# Side-chain changes in a nanobody against a Bosea winged helix-turn-helix regulator

A phenylalanine on a helix near the C-terminus of the target offered a broad aromatic face to a binder, with small alanines and a lysine on the preceding turns. The target was a winged helix-turn-helix transcriptional regulator from Bosea, possibly a single domain of it, and the binder was a 112-residue nanobody (VHH). All structures were computed, and every statement about binding rests on a prediction rather than a measurement.

Target sequence: MKTEDMLIGALLRVPAQAIQRRLIKELNAAGFDELRLPHMAVLQFPGPDKVRPGTLAERAGVSKQAINQLLRSLEGFGYIVRSDVQGEGGARLIHFTERGHAAFSKMVDVLRDIEREWSTELGPERFAQLKALLFLVWDSPLAR

Starting nanobody: EVQLVESGGGLVQAGGSLRLSCVASGIGFEFSMIAWYRQPPGNERDWVATIILGITKYADSVKGRFTVSRDNAKNTLYLQMNSLEPEDTATYYCWDSDLYIWGQGTLVTVSS

Structure prediction before any mutation:
Amino acid sequence: MKTEDMLIGALLRVPAQAIQRRLIKELNAAGFDELRLPHMAVLQFPGPDKVRPGTLAERAGVSKQAINQLLRSLEGFGYIVRSDVQGEGGARLIHFTERGHAAFSKMVDVLRDIEREWSTELGPERFAQLKALLFLVWDSPLAR
Amino acid sequence: EVQLVESGGGLVQAGGSLRLSCVASGIGFEFSMIAWYRQPPGNERDWVATIILGITKYADSVKGRFTVSRDNAKNTLYLQMNSLEPEDTATYYCWDSDLYIWGQGTLVTVSS
């Protein structure tokens, strides 16, 4: 194990990537086999439903061009539609299709399973301690 | 069946106080990350407060006025709301991360 792997950035990155790979694997296994890791930039909780593309770009920390490319991909696969075609005051909201809602619901179920698995592996008290420390960081200058 | 049940809502005048309760049945309640949300009429649910292992965080709009606390022996989460304003009018919900469920909600109406 290299010394850099023991730094907080690597310790956070590896588990986070494993969670994302698990989500895509389970989504593909459930019949949503078009979905790939980059789509998680759009699908990550709380999801794209009734959200503007600019907001999704901010959440994901990517350019508007990158988010729009992913949105076109998801629209092409039948997961989302856009409402901007109806000229609603410049609003360009993303809406889930029925297939989109189903995929998102499956993703939420997998997230619940992951929470349970981590609690079992670490024990509920240690898992709660980990989440409490991450919550402190989340609402701090360190995450700005 | 596993449920979250909110109670304590009602009609109160501006400047008044209410205490909401959320009775949760769930494995590991002491170690659960639990939150209060609210849904103002015609709007989406907004985060209000979260508690995990005695660590509490509040939305800026309620900070200093609302206090969340937990009684593990009773599996109950409380929200003490002081100095209520008409903008606090909403249906208040609790949410438990381990159960990933919402309660039915309790309505708080703050009159001017």
């Amino acid at each position: 194990m290299k010394t850099e792997d023991m730094l907080i950035g690597a310790l956070l990155r590896v588990p986070a990537q494993a969670i994302q790979r698990r989500l895509i694997k389970e989504l593909n296994a459930a019949g949503f086999d078009e979905l790939r890791l980059p789509h998680m930039a759009v699908l990550q909780f709380p999801g794209p439903d009734k959200v503007r593309p600019g907001t999704l770009a901010e959440r994901a920390g990517v350019s508007k061009q990158a988010i729009n490319q992913l949105l076109r991909s998801l629209e092409g696969f039948g997961y989302i539609v856009r409402s901007d075609v109806q000229g609603e005051g410049g609003a360009r909201l993303i809406h889930f299709t029925e297939r989109g809602h189903a995929a998102f619901s499956k993703m939420v179920d997998v997230l619940r399973d992951i929470e349970r698995e981590w609690s079992t592996e670490l024990g509920p008290e240690r898992f709660a301690q980990l989440k409490a420390l991450l919550f402190l960081v989340w609402d701090s200058p360190l995450a700005r | 069946e596993v449920q979250l049940v909110e109670s304590g809502g009602g009609l109160v005048q501006a400047g008044g106080s209410l205490r909401l309760s959320c009775v949760a049945s769930g494995i590991g309640f002491e170690f659960s990350m639990i939150a209060w949300y609210r849904q103002p009429p015609g709007n989406e649910r907004d985060w209000v407060a979260t508690i995990i292992l005695g660590i509490t965080k509040y939305a800026d709009s309620v900070k200093g006025r609302f206090t969340v606390s937990r009684d593990n022996a009773k599996n109950t989460l409380y929200l003490q709301m002081n100095s209520l304003e008409p903008e606090d009018t909403a249906t208040y919900y609790c949410w438990d991360s381990d159960l990933y469920i919402w309660g039915q909600g309790t309505l708080v109406t703050v009159s001017s």

Residues were numbered sequentially along each chain, without an antibody numbering scheme. In the starting model, the nanobody's CDR1 and CDR2 lay along the target from P124 to D139, while CDR3 reached toward target F45, V108 and R112. A script chose the changes, which were all in the nanobody. Each variant was built on, and compared with, the best design up to that point, called the parent sequence.

## 1. D98N

Predicted affinity fell with D98N. In CDR3, D98 had sat near the like charge of target E115, whereas the neutral asparagine rested against target A128. The pose also shifted: nanobody F31 traded target P124 for Q129, M33 gained K131 and A132, and T50 and I52 lost F135 and A128, respectively. This rearrangement may have cost more than relieving the repulsion gained. The starting design remained the parent sequence.

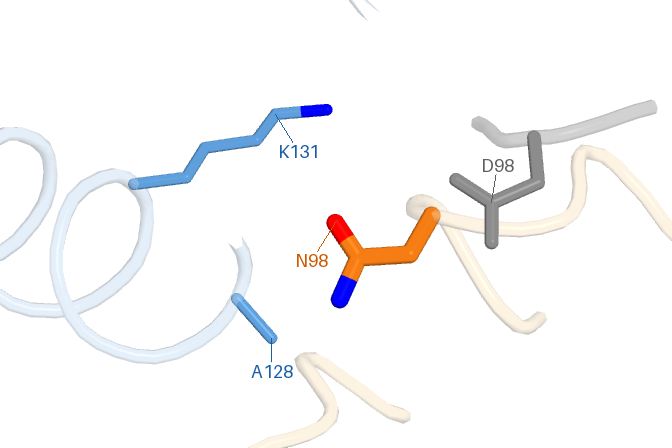
D98N with target A128 and K131, with the old side chain in gray, the new one in orange and target residues in blue. In every panel, a dashed line is a polar contact in that particular model; the text goes by what most predictions agree on, which may be fewer bonds.

## 2. I52L/Y100L

The modelled interface improved greatly with I52L/Y100L. In CDR2, L52 covered target A128, K131 and A132, as isoleucine had. In CDR3, L100 kept the tyrosine's contacts with target F45, V108 and R112, added L111 and formed a backbone hydrogen bond to R112. The smaller leucine may have settled more closely into this largely nonpolar patch.

Elsewhere, nanobody I55 reached target F135, K57 hydrogen-bonded to the F135 backbone, and D98 formed a salt bridge with target K131. The gain could not be apportioned between the two changes. Both were carried forward as the new parent sequence.

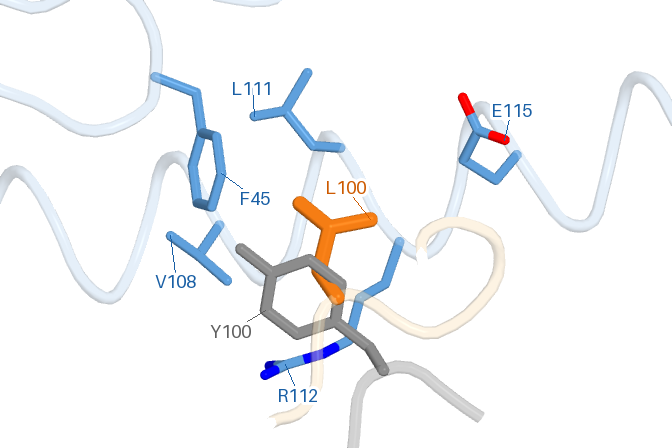
Y100L with target F45, V108, L111, R112 and E115.

## 3. K57Y/D98N

K57Y/D98N caused a large fall in predicted affinity, and the nanobody could no longer be placed reliably. K57, in CDR2, had lain against target F135 and D139, hydrogen-bonding to the backbone of the former and pairing with the charge of the latter. D98 had bridged to target K131. Neither replacement could form a salt bridge, a plausible cause of the loss, although their separate effects were unresolved. The pair was discarded.

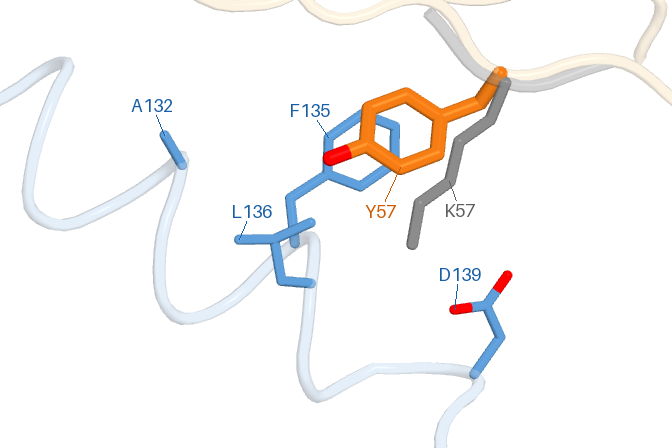
K57Y with target A132, F135, L136 and D139, the variant laid onto the earlier design's pose.

## 4. K57Q

With K57Q, the modelled interface deteriorated severely and no dependable pose emerged. Glutamine can donate hydrogen bonds, but it is shorter than lysine and has no charge to pair with target D139. A long cationic side chain therefore appeared important here, and its loss could also have sufficed to explain the preceding variant. K57 was retained.

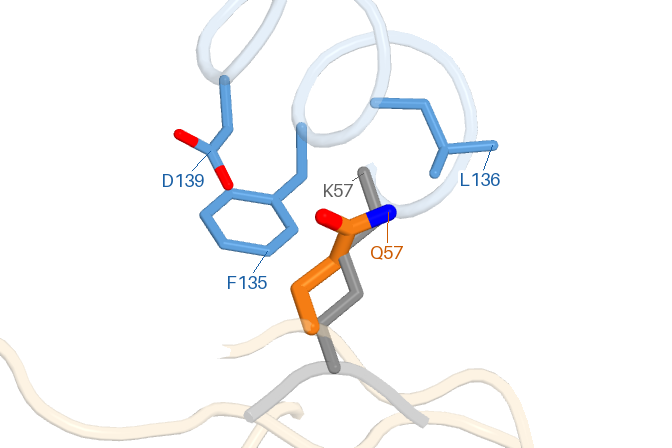
K57Q with target F135, L136 and D139.

## 5. I55M

Predicted affinity dropped sharply after I55M. In CDR2, methionine touched the same nonpolar target residues as isoleucine: A132, F135 and L136. Nanobody K57 lost its hydrogen bond to the F135 backbone, while M33 gained contact with target K131 and S97 hydrogen-bonded to it. The flexible methionine may have held the loop less firmly than a β-branched residue, but these contacts did not explain so large a fall. The parent sequence kept I55.

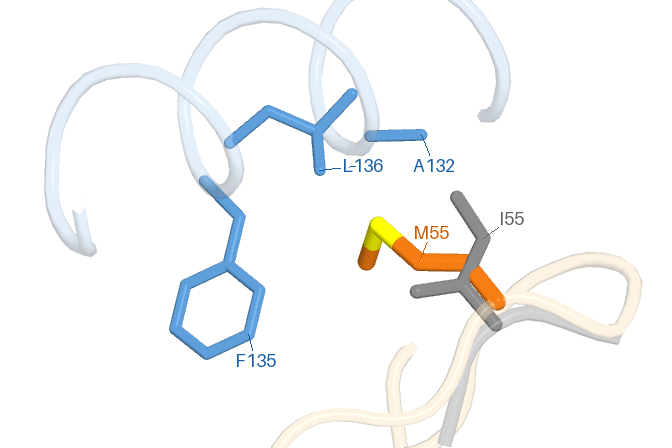
I55M with target A132, F135 and L136.

## 6. S97K

S97K brought a major deterioration of the modelled interface, leaving the binding pose uncertain. The small CDR3 serine had only grazed target E115 and K131. A lysine might in principle pair with the glutamate, but it would also bring bulk and a positive charge close to K131. Crowding or repulsion was thus a possible cause, though neither could be checked without a reliable model. The change was dropped.

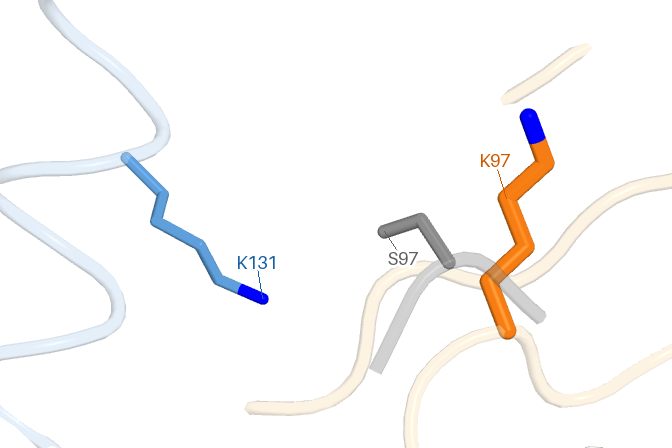
S97K with target K131.

## 7. I101D

For I101D, predicted affinity fell. Both side chains at this CDR3 position made only marginal contact with target R112, so the new carboxylate gained no salt bridge. The losses lay nearby: nanobody L100 gave up target F45 and its backbone hydrogen bond to R112, and D98 lost its bridge to target K131. This suggested that isoleucine helped to position the loop. I101 stayed.

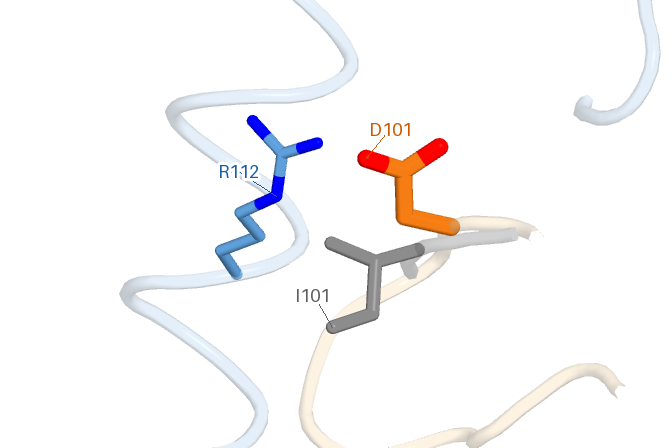
I101D with target R112.

## 8. L52A

The modelled interface deteriorated greatly on introducing L52A, and no trustworthy pose was found. Leucine had spanned target A128, K131 and A132. Alanines on a helix leave a shallow recess that a partner's side chain can fill, and a methyl group was probably too short to do so. The parent sequence was unchanged.

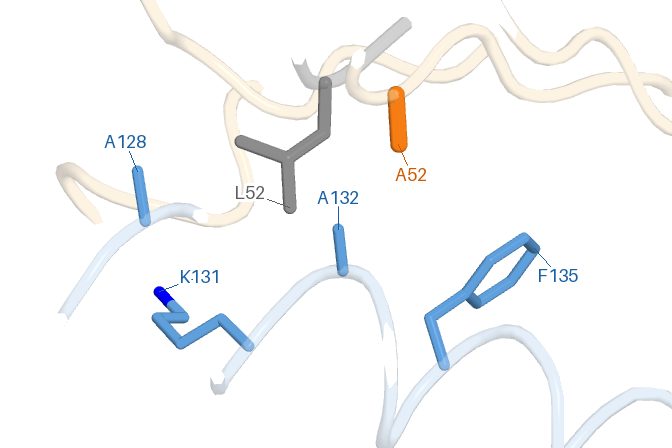
L52A with target A128, K131, A132 and F135.

## 9. F31V/T50E

A steep fall in predicted affinity followed F31V/T50E, with no well-defined placement of the nanobody. F31, in CDR1, had covered target P124, E125 and A128, and T50, in CDR2, had rested on target F135. Valine offered less surface than phenylalanine, while glutamate would have put a charge against an aromatic ring. Either change, or both, could have been responsible, and neither was kept.

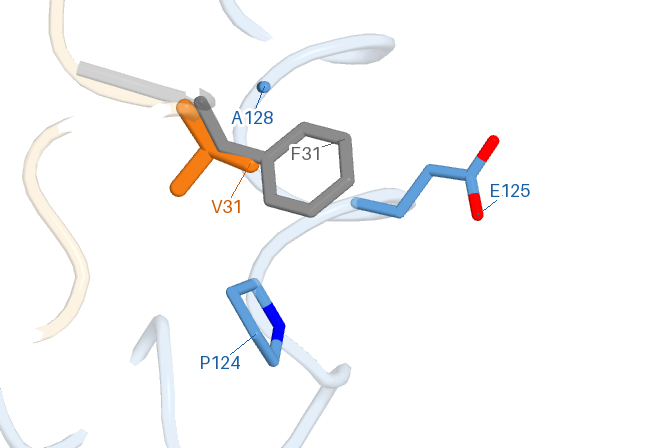
F31V with target P124, E125 and A128, the variant laid onto the earlier design's pose.

## 10. G28D

G28D left predicted affinity essentially unchanged. Neither glycine nor aspartate at this CDR1 position made a persistent contact with the target, which probably explained why the added charge was tolerated. The change offered no advantage and was not adopted.

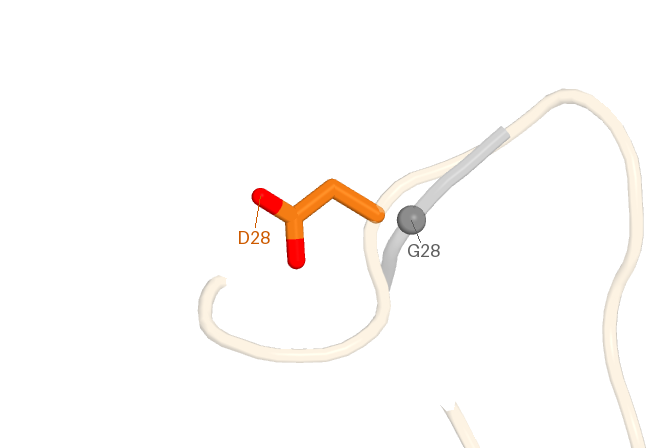
G28D, with no target residue close enough to be drawn.

## 11. D98N

On the I52L/Y100L parent sequence, D98N raised predicted affinity. Aspartate had formed a salt bridge with target K131 but also lain near target E115. Asparagine held K131 through a hydrogen bond, presumably while escaping repulsion from the glutamate.

In variant 1, the same change had come with a shifted pose and no such bond. The leucines at 52 and 100 may now have kept the loop in register, so that the amide could reach its partner. This result also pointed to K57Y as the likelier source of the loss in variant 3. D98N joined the parent sequence.

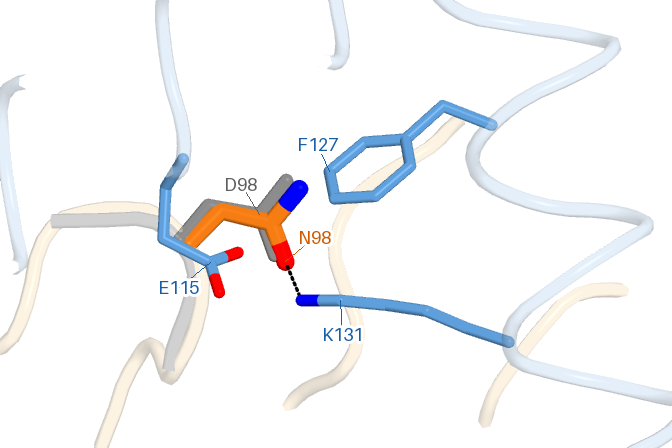
D98N with target E115, F127 and K131.

## 12. L52Y

Predicted affinity fell steeply with L52Y. Tyrosine kept the contacts with target A128, K131 and A132, added F135 and hydrogen-bonded to the A128 backbone. However, nanobody L53 lost target Q129, and K57 gave up its salt bridge with D139 while gaining packing and a backbone hydrogen bond at target L136. The ring was perhaps too large for the recess and displaced its CDR2 neighbors. L52 was retained.

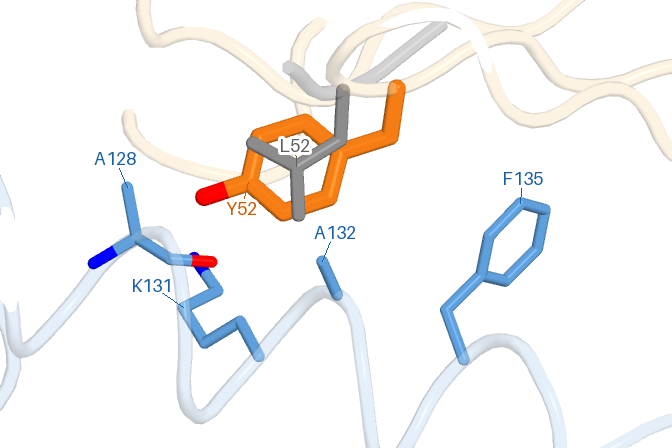
L52Y with target A128, K131, A132 and F135.

## 13. L53Y

L53Y made the modelled interface deteriorate substantially. This CDR2 leucine had lain against target A128 and Q129. Tyrosine left A128 and instead packed against and hydrogen-bonded to E125 and Q129, while nanobody I55 lost target F135. Bonds to polar side chains, which water can also satisfy, apparently did not repay the lost nonpolar packing. The change was not carried forward.

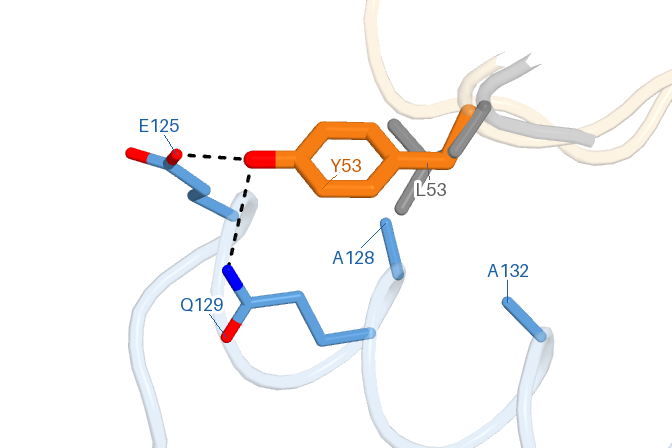
L53Y with target E125, A128, Q129 and A132.

## 14. L52I

Restoring the original residue with L52I lowered predicted affinity greatly, and the pose became unreliable. Isoleucine matches leucine in size but branches closer to the backbone, which may have suited the surface of target A128, K131 and A132 less well. It had reached those residues in the starting design, so contacts alone did not explain the loss. The reversion supported a contribution from I52L in variant 2, although it was tested with N98 present. Leucine stayed.

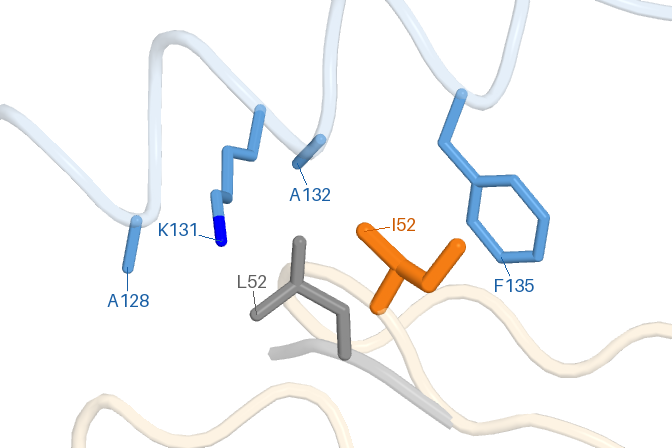
L52I with target A128, K131, A132 and F135, the variant laid onto the earlier design's pose.

## 15. L100V

The modelled interface deteriorated with L100V. Valine preserved contact with target F45 and R112, including the backbone hydrogen bond, but no longer reached V108 or L111. The hydrogen bond to target K131 also passed from nanobody N98 to S97. The shorter side chain probably underfilled the nonpolar patch, and the parent sequence kept L100.

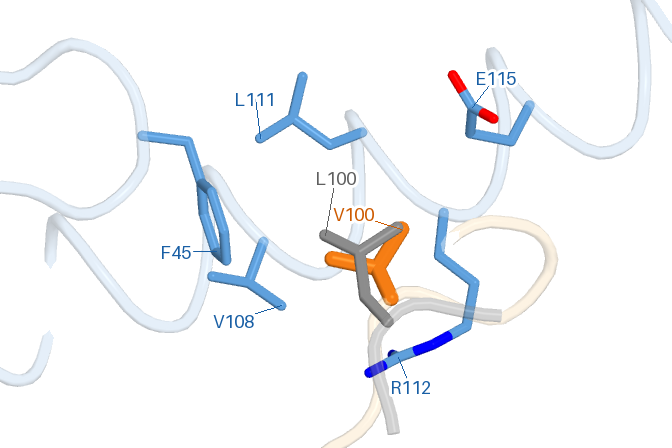
L100V with target F45, V108, L111, R112 and E115.

## Final design and target preferences

The best design overall was variant 11, carrying I52L/D98N/Y100L. Its predicted affinity was far above that of the starting nanobody, and its interface was modelled with confidence.

Final nanobody: EVQLVESGGGLVQAGGSLRLSCVASGIGFEFSMIAWYRQPPGNERDWVATILLGITKYADSVKGRFTVSRDNAKNTLYLQMNSLEPEDTATYYCWDSNLLIWGQGTLVTVSS

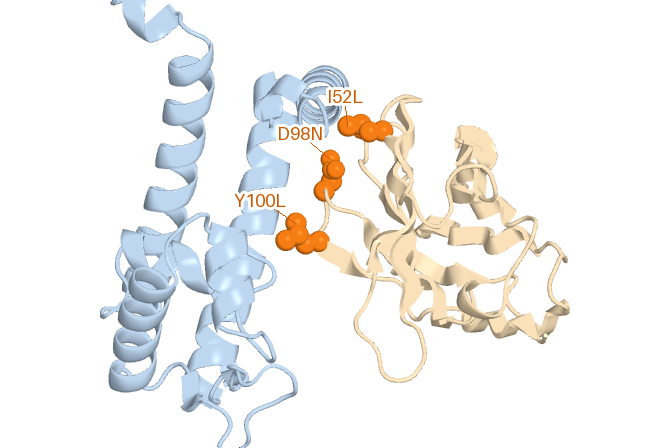
The whole final complex, with the target in pale blue, the nanobody in pale orange and the side chains that differ from the start as orange spheres.

Along the target helix bearing A128, A132 and F135, the predictions favored closely fitted aliphatic side chains from CDR2: leucine at 52 and 53, and isoleucine at 55. Position 52 was particularly selective, with smaller, larger and differently branched residues all disfavored. Lysine at 57 was preferred opposite target D139. Nanobody F31, M33 and T50 completed this face, although none was varied alone.

In CDR3, the predictions favored leucine at 100 against target F45, V108, L111 and R112, with W95 also touching F45 and the backbones of L99 and L100 bonding to R112. Near target E115 and K131, a neutral amide at 98 was preferred, but only once both leucines had been introduced. The predictions argued against lysine at 97, aspartate at 101, valine at 100, methionine at 55, loss of the charge at 57, and tyrosine at 52 or 53, even where it added hydrogen bonds.